Q: The target is a host attachment protein from an unclassified Caballeronia, possibly just one domain of it.

Target sequence: MTAITWVLAADDSRARIFETRGLKLDLRQIEELRNPAPRAPQSNERDRQFAKTVAEMLERSRVNHRFDRLRLAVEPRFLGTLREYLSIEIQKLVHEDASEDSAGMSARRPF

Starting binder: MSYRERILERAKKVLRKLEKLASKYHKDLEEQIKALRDKVKKADGGGFSTVDIAVIYFMALQALEILEERVRERRRRRRKKKKKRR

Predicted complex (target, then binder):
Amino acid sequence: MTAITWVLAADDSRARIFETRGLKLDLRQIEELRNPAPRAPQSNERDRQFAKTVAEMLERSRVNHRFDRLRLAVEPRFLGTLREYLSIEIQKLVHEDASEDSAGMSARRPF
Amino acid sequence: MSYRERILERAKKVLRKLEKLASKYHKDLEEQIKALRDKVKKADGGGFSTVDIAVIYFMALQALEILEERVRERRRRRRKKKKKRR
Repeated sequence: MTAITWVLAADDSRARIFETRGLKLDLRQIEELRNPAPRAPQSNERDRQFAKTVAEMLERSRVNHRFDRLRLAVEPRFLGTLREYLSIEIQKLVHEDASEDSAGMSARRPF
Repeated sequence: MSYRERILERAKKVLRKLEKLASKYHKDLEEQIKALRDKVKKADGGGFSTVDIAVIYFMALQALEILEERVRERRRRRRKKKKKRR
């Protein structure tokens, strides 16, 4: 059985979902969400609403068995906001982010 | 250093590892590796958004993981082959 991996590429304005199967190198974009609120300085509510929208989409997709693993390529400030809304079940599926190689170190990943 | 610069440097590091490993062990990924190299080159010249560069980094990382697993599997087969000759 081939594992389905999703990569979330996101910042405070846009979230894109890419899908790959474990034997293929190509990431195919399957979804895009745009933040409808215009960017404004120090607008935490704008970011929280978008993070909530993204997290809800991920949870619906998890419940519908759309992916087995999740990788996060999320701008660090938005990642902090997004993590507040990710379910524990989603967080268990996160395997790597953009900051480390995957050498299988027994060392604890700082995420 | 900005987040864009950090992720681009990570993508470059992974690509170098990938190219070195592919040249030694496996050539069937050469077209995919070339495509990644071209994307990194364009990013280095100011192309692609920061989020897109993070995607490029993950593509390279996925390729490296696959190739590393193939190398480990090949070494296990060679060790088992030596034991069976006894």

How does this 86-residue minibinder sit on the target?

A: All structures and binding effects here are computed, not measured. The binder's third helix lies across the target's strands, with V51 against target A9 and D11, V55 against F18, and F58 against V7 and R71 through A73. Binder D52 and E65 form salt bridges with target R16 and R71. A target loop offers L23, L25 and L27 to the binder's second and third helices.

Q: How would binding shift if the binder took on L29T, in its second helix?

A: It would probably not shift. The leucine rests against target L25, whereas the threonine only grazes L23 as the binder repositions. That leucine contact seems dispensable, and the starting design remains the current lead.

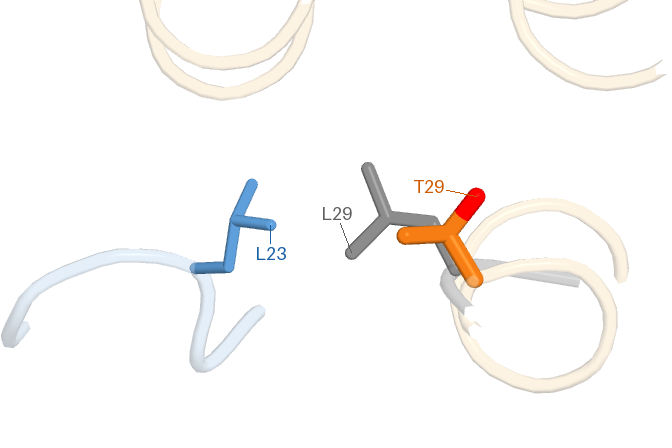
L29T near target L23, with the old binder laid onto the new pose, the old side chain gray, the new one orange and the target blue. These views use one predicted model apiece and draw its polar contacts as dashes; the discussion ignores those that don't recur across predictions.

Q: How does E65Q, in the third helix, look for binding?

A: Unremarkable, with predicted binding about unchanged. The salt bridge to target R71 becomes a hydrogen bond, and binder L29 leaves target L25. A neutral polar partner apparently serves R71 about as well. The mutation is not kept.

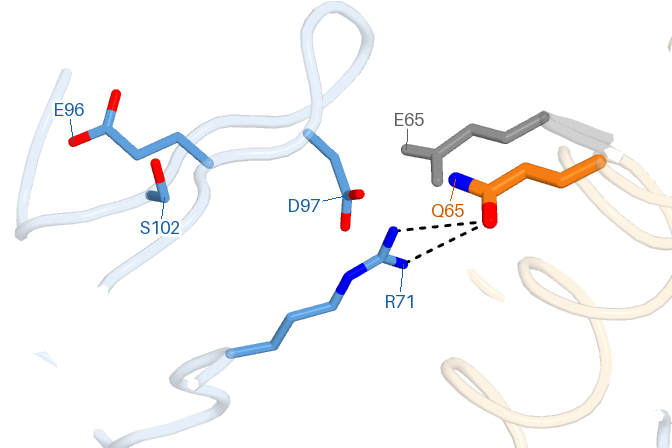
E65Q with target R71, E96, D97 and S102.

Q: Is the F58S mutant, also in the third helix, predicted to bind less well than the current lead?

A: No; far better binding is predicted. Serine still meets target V7 and R71 but gives up L72 and A73, and the binder settles differently. Binder H26 and L29 now reach target L23, and Q32 hydrogen bonds to the backbone of L25, although L29 and A63 lose their hold on L25. The bulky ring may have been obstructing this seating. This mutant becomes the current lead.

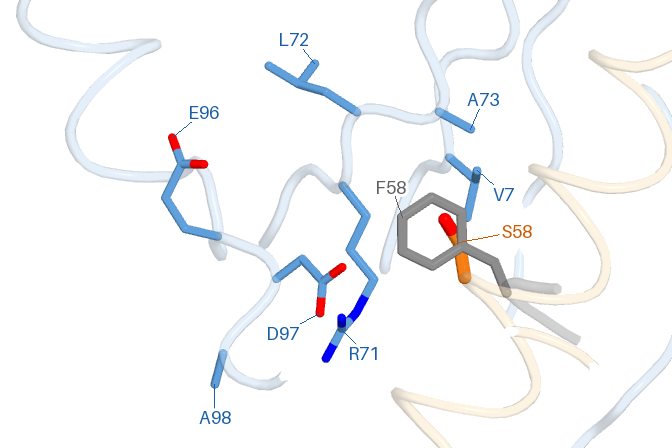
F58S with target V7, R71, L72 and A73.

Q: What would A63L, further along that helix, do to binding?

A: It would likely weaken greatly. The alanine just brushes target L23 and L25, and with leucine the binder has no reliable predicted placement. There may be too little room beside the loop, so alanine stays.

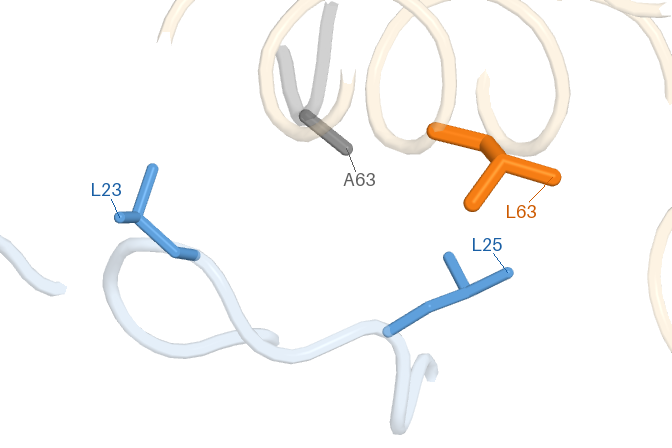
A63L with target L23 and L25.

Q: How does D52E, near the start of the third helix, look?

A: Poor; predicted binding deteriorates. Both acids form a salt bridge with target R16, so the contacts don't explain the loss. Perhaps the longer, more flexible glutamate holds that geometry less well. Aspartate stays.

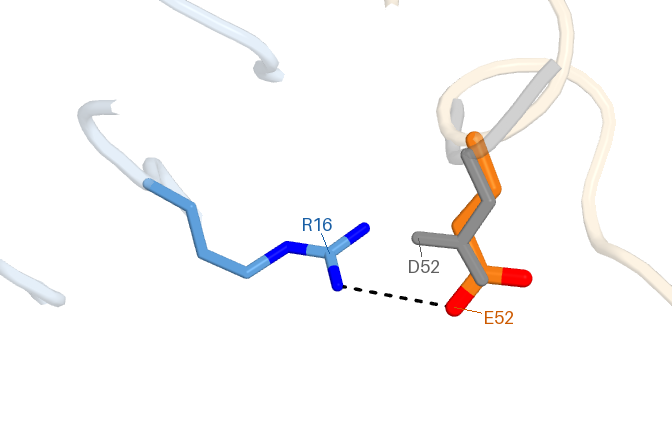
D52E with target R16.

Q: Is S58D expected to bind less well than the current lead?

A: Yes, much weaker binding is expected. Serine sits against target V7 and R71, while aspartate leaves the complex without a dependable arrangement. Burying a charge beside a valine is probably costly, even with an arginine nearby. Serine is retained.

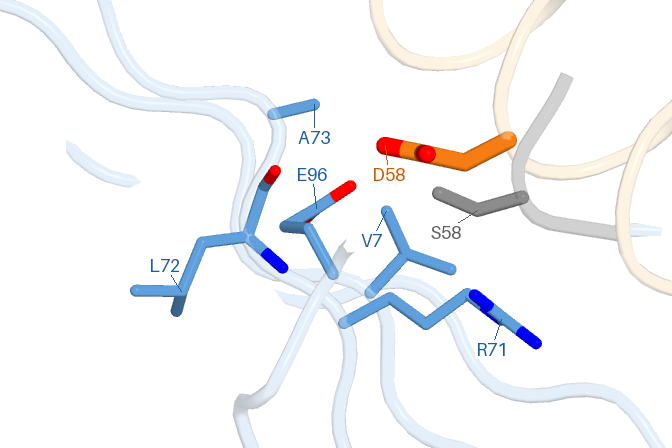
S58D with target V7, R71, L72, A73 and E96.

Q: How would binding change with L29Y?

A: It would probably fall sharply. Leucine touches target L23, but tyrosine finds no lasting partner. Binder H26, Q32 and L36 also lose their contacts with target L23, L25 and L27, though A63 gains L25. Since the smaller threonine is tolerated in the starting design, the ring's bulk may be the trouble. The current lead stands.

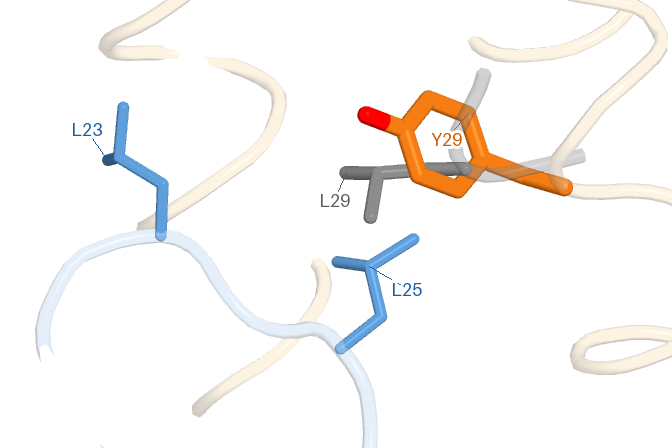
L29Y with target L23 and L25.

Q: What is the outlook for K39L, in the second helix?

A: Very poor; predicted binding drops steeply. Lysine only skims target L27, and leucine makes no consistent contact. Again binder H26, Q32 and L36 let go of the target loop while A63 gains L25. So light an original contact hardly explains this, and the effect may be indirect, through how the second helix sits. Lysine stays.

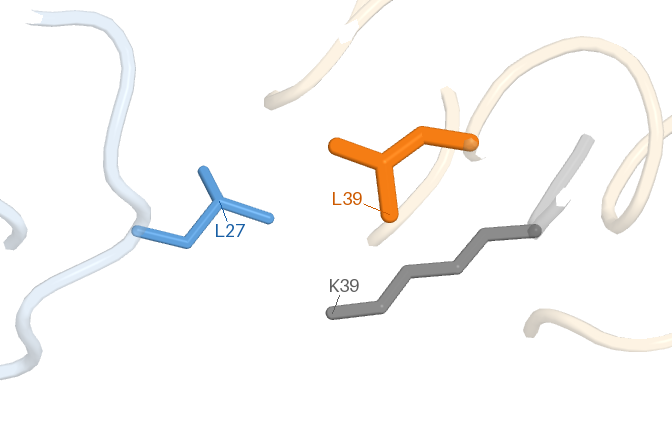
K39L with target L27.

Q: Is the A60K mutant, in the third helix, predicted to bind less well than the current lead?

A: Yes, far weaker binding is predicted. Alanine lies at the edge of target L25, and with lysine no trustworthy binding arrangement emerges. A long, charged side chain probably fits badly so near the loop's leucines. The mutation is dropped.

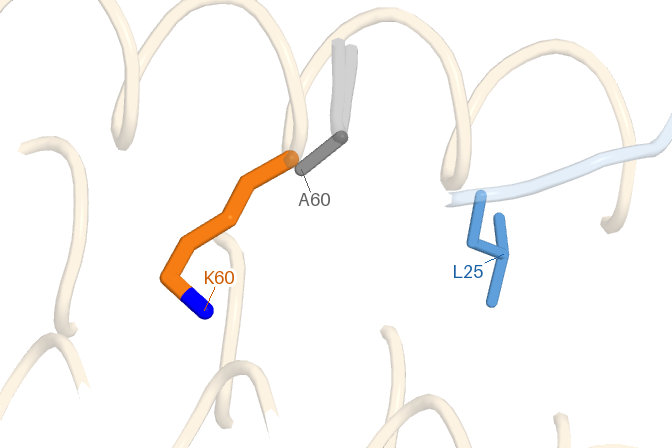
A60K with target L25.

Q: How would binding respond to the neighbouring L61E?

A: It would probably stay about the same. Leucine leans on target D97, whereas glutamate only brushes R71. Meanwhile binder A63 gains target L23 and E65 gains H95, which may offset the loss. The current lead is unchanged.

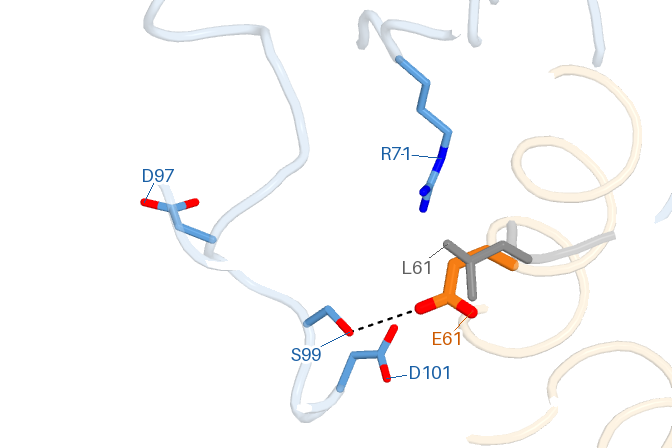
L61E with target R71, D97, S99 and D101.

Q: How does I66E, later in the third helix, look?

A: Promising: predicted binding improves. Glutamate lies against target G22 and L23 just as isoleucine does, while binder M59 gains target T20 and A63 gains L25. The contacts give no clear cause, though glutamate's carbon stem could cover the loop while its charge faces water. This mutant, which also carries F58S, becomes the current lead.

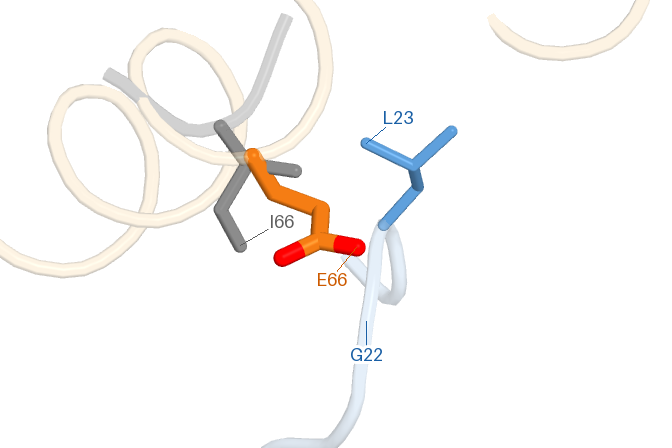
I66E with target G22 and L23.

Q: Is weaker binding expected from H26R, in the loop between the binder's first two helices?

A: No, comparable binding is expected. Histidine and arginine both rest on target L23, which suggests that either supplies enough surface there. Histidine stays.

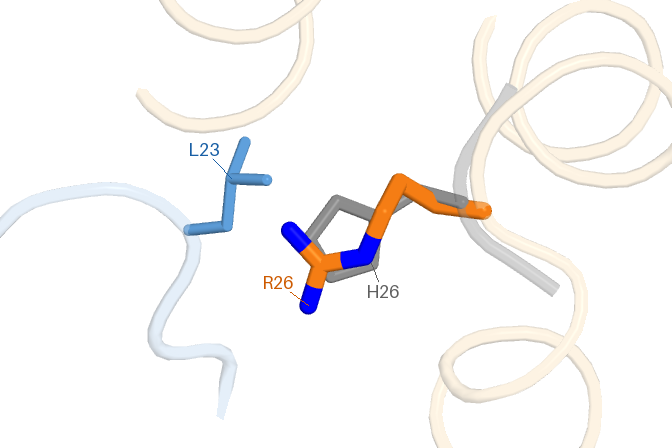
H26R with target L23.

Q: How would binding shift with Q62W, in the third helix?

A: It would likely weaken a great deal. Glutamine fits against target T5 and R71 and hydrogen bonds to R71. Tryptophan still touches R71 but loses that bond and T5. The binder moves, with E66 leaving target G22 and M59 gaining L25. The site appears to suit a slim polar side chain, so glutamine is kept.

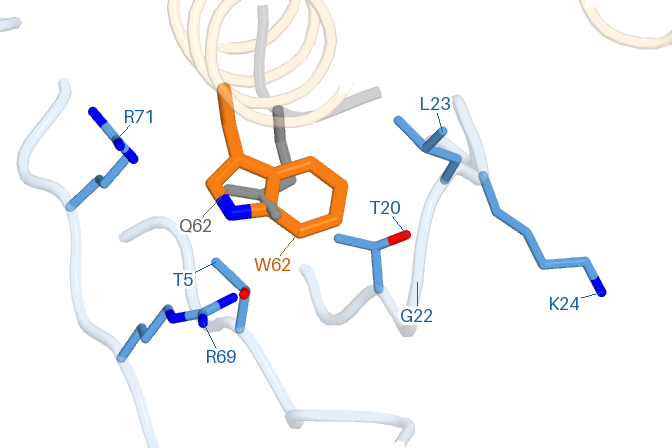
Q62W with target T5, T20, G22, L23 and R71.

Q: How does V51I, at the start of that helix, look?

A: Unremarkable, with little predicted change. Valine touches target A9, and isoleucine extends to A10 and D11 as well, but binder V55 loses A9. Extra hydrocarbon alone seems to buy little, and the mutation is set aside.

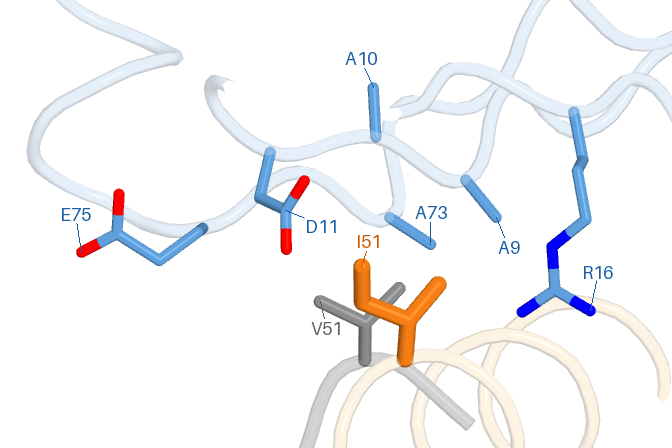
V51I with target A9, A10 and D11.

Q: Would V51Q be expected to bind less well than the current lead?

A: No; better binding is expected. Glutamine keeps target A9, adds A10 and R16, and hydrogen bonds to R16 and the backbone of R14. Binder M59 gains target F18, while A54, V55 and S58 lose A73, A9 and R71 respectively. Given the isoleucine result, the hydrogen bonds are the likely benefit. V51Q joins F58S and I66E in the current lead.

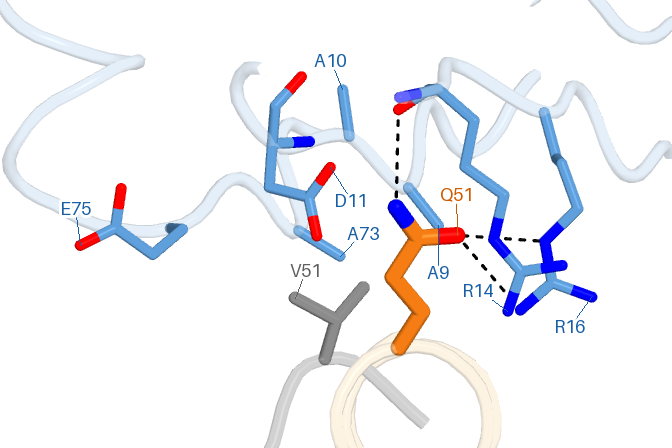
V51Q with target A9, A10, R14 and R16.

Q: What would A63L do on this background?

A: It would probably weaken binding severely. Where alanine grazes target L23 and L25, leucine presses on L23, but binder H26, L36 and M59 lose target L23, L27 and F18. New contacts from binder A54 to A73, M59 to L25 and Q62 to the G22 backbone apparently fail to compensate. Crowding would fit both backgrounds, and alanine stays.

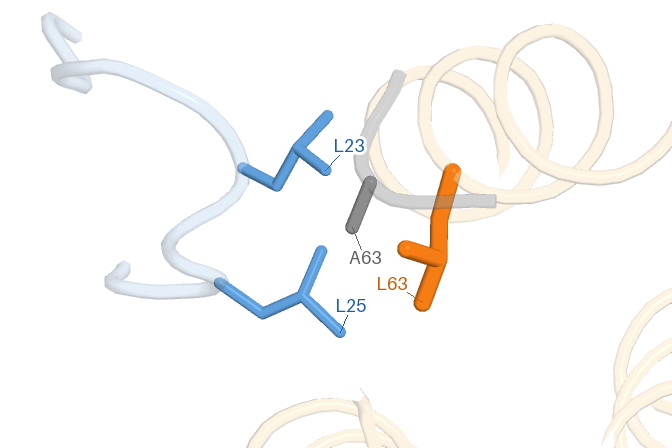
A63L with target L23 and L25.

Q: How does M59L, in the middle of the third helix, look?

A: Neutral; predicted binding holds about level. Methionine spans target F18, D26 and L27, while leucine keeps L27 and trades the others for T20. Either hydrophobic side chain seems adequate, and methionine remains.

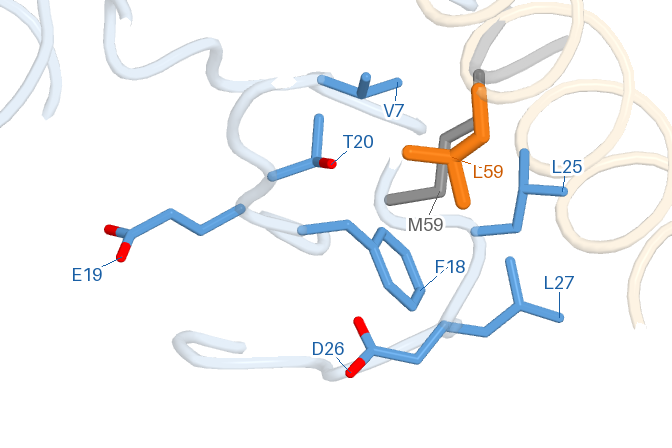
M59L with target F18, T20, D26 and L27.

Q: Is I56N, a turn earlier, predicted to bind less well than the current lead?

A: Yes, much weaker binding is predicted. Isoleucine nestles against target L27, whereas asparagine holds no stable contact. Binder L36 also loses L27, and M59 exchanges F18 for L25, although Q32 gains a hydrogen bond to the L25 backbone. A polar amide probably disrupts the hydrophobic cluster around L27. The mutation is not adopted.

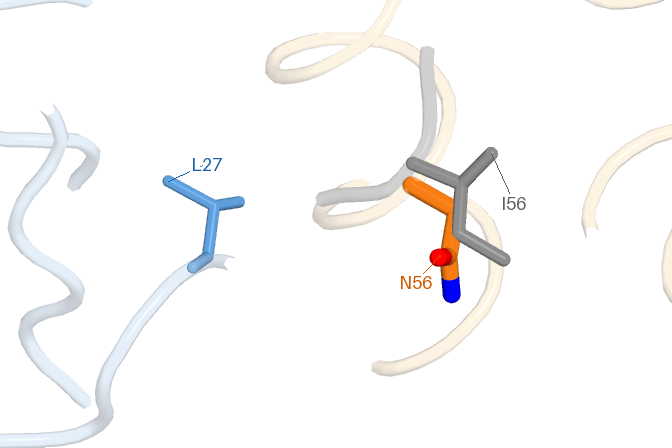
I56N with target L27.

Q: Which design comes out best overall?

A: The one carrying V51Q, F58S and I66E. Its interface is modelled with confidence, and it is predicted to bind far better than the starting design.

Final binder: MSYRERILERAKKVLRKLEKLASKYHKDLEEQIKALRDKVKKADGGGFSTQDIAVIYSMALQALEELEERVRERRRRRRKKKKKRR

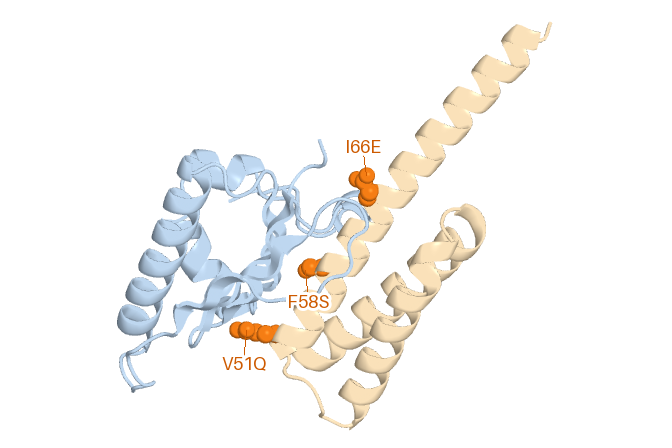
The whole final complex, with the target pale blue, the binder pale orange and the side chains that differ from the start as orange spheres.

Q: What does this target want from a binder?

A: Along the target's strands, the predictions favor a helix with well-fitted polar side chains. Binder Q51 hydrogen bonds to target R16 and the R14 backbone, D52 pairs with R16, and Q62 hydrogen bonds to R71, which accepts either glutamate or glutamine at binder position 65. Position 58, over target V7, does best small and uncharged.

Around target F18 and the loop leucines L23, L25 and L27, they favor hydrophobic cover from binder L29, L36, V55, I56 and either methionine or leucine at 59. Alanine suits the apparently tight positions 60 and 63, and glutamate suits 66, beside target G22 and L23. Positions 26 and 61 tolerate the substitutions tried.

The predictions argue against aromatic bulk at binder positions 29, 58 and 62, aspartate at 58, lysine at 60, leucine at 39 or 63, asparagine at 56, and lengthening the acid at 52.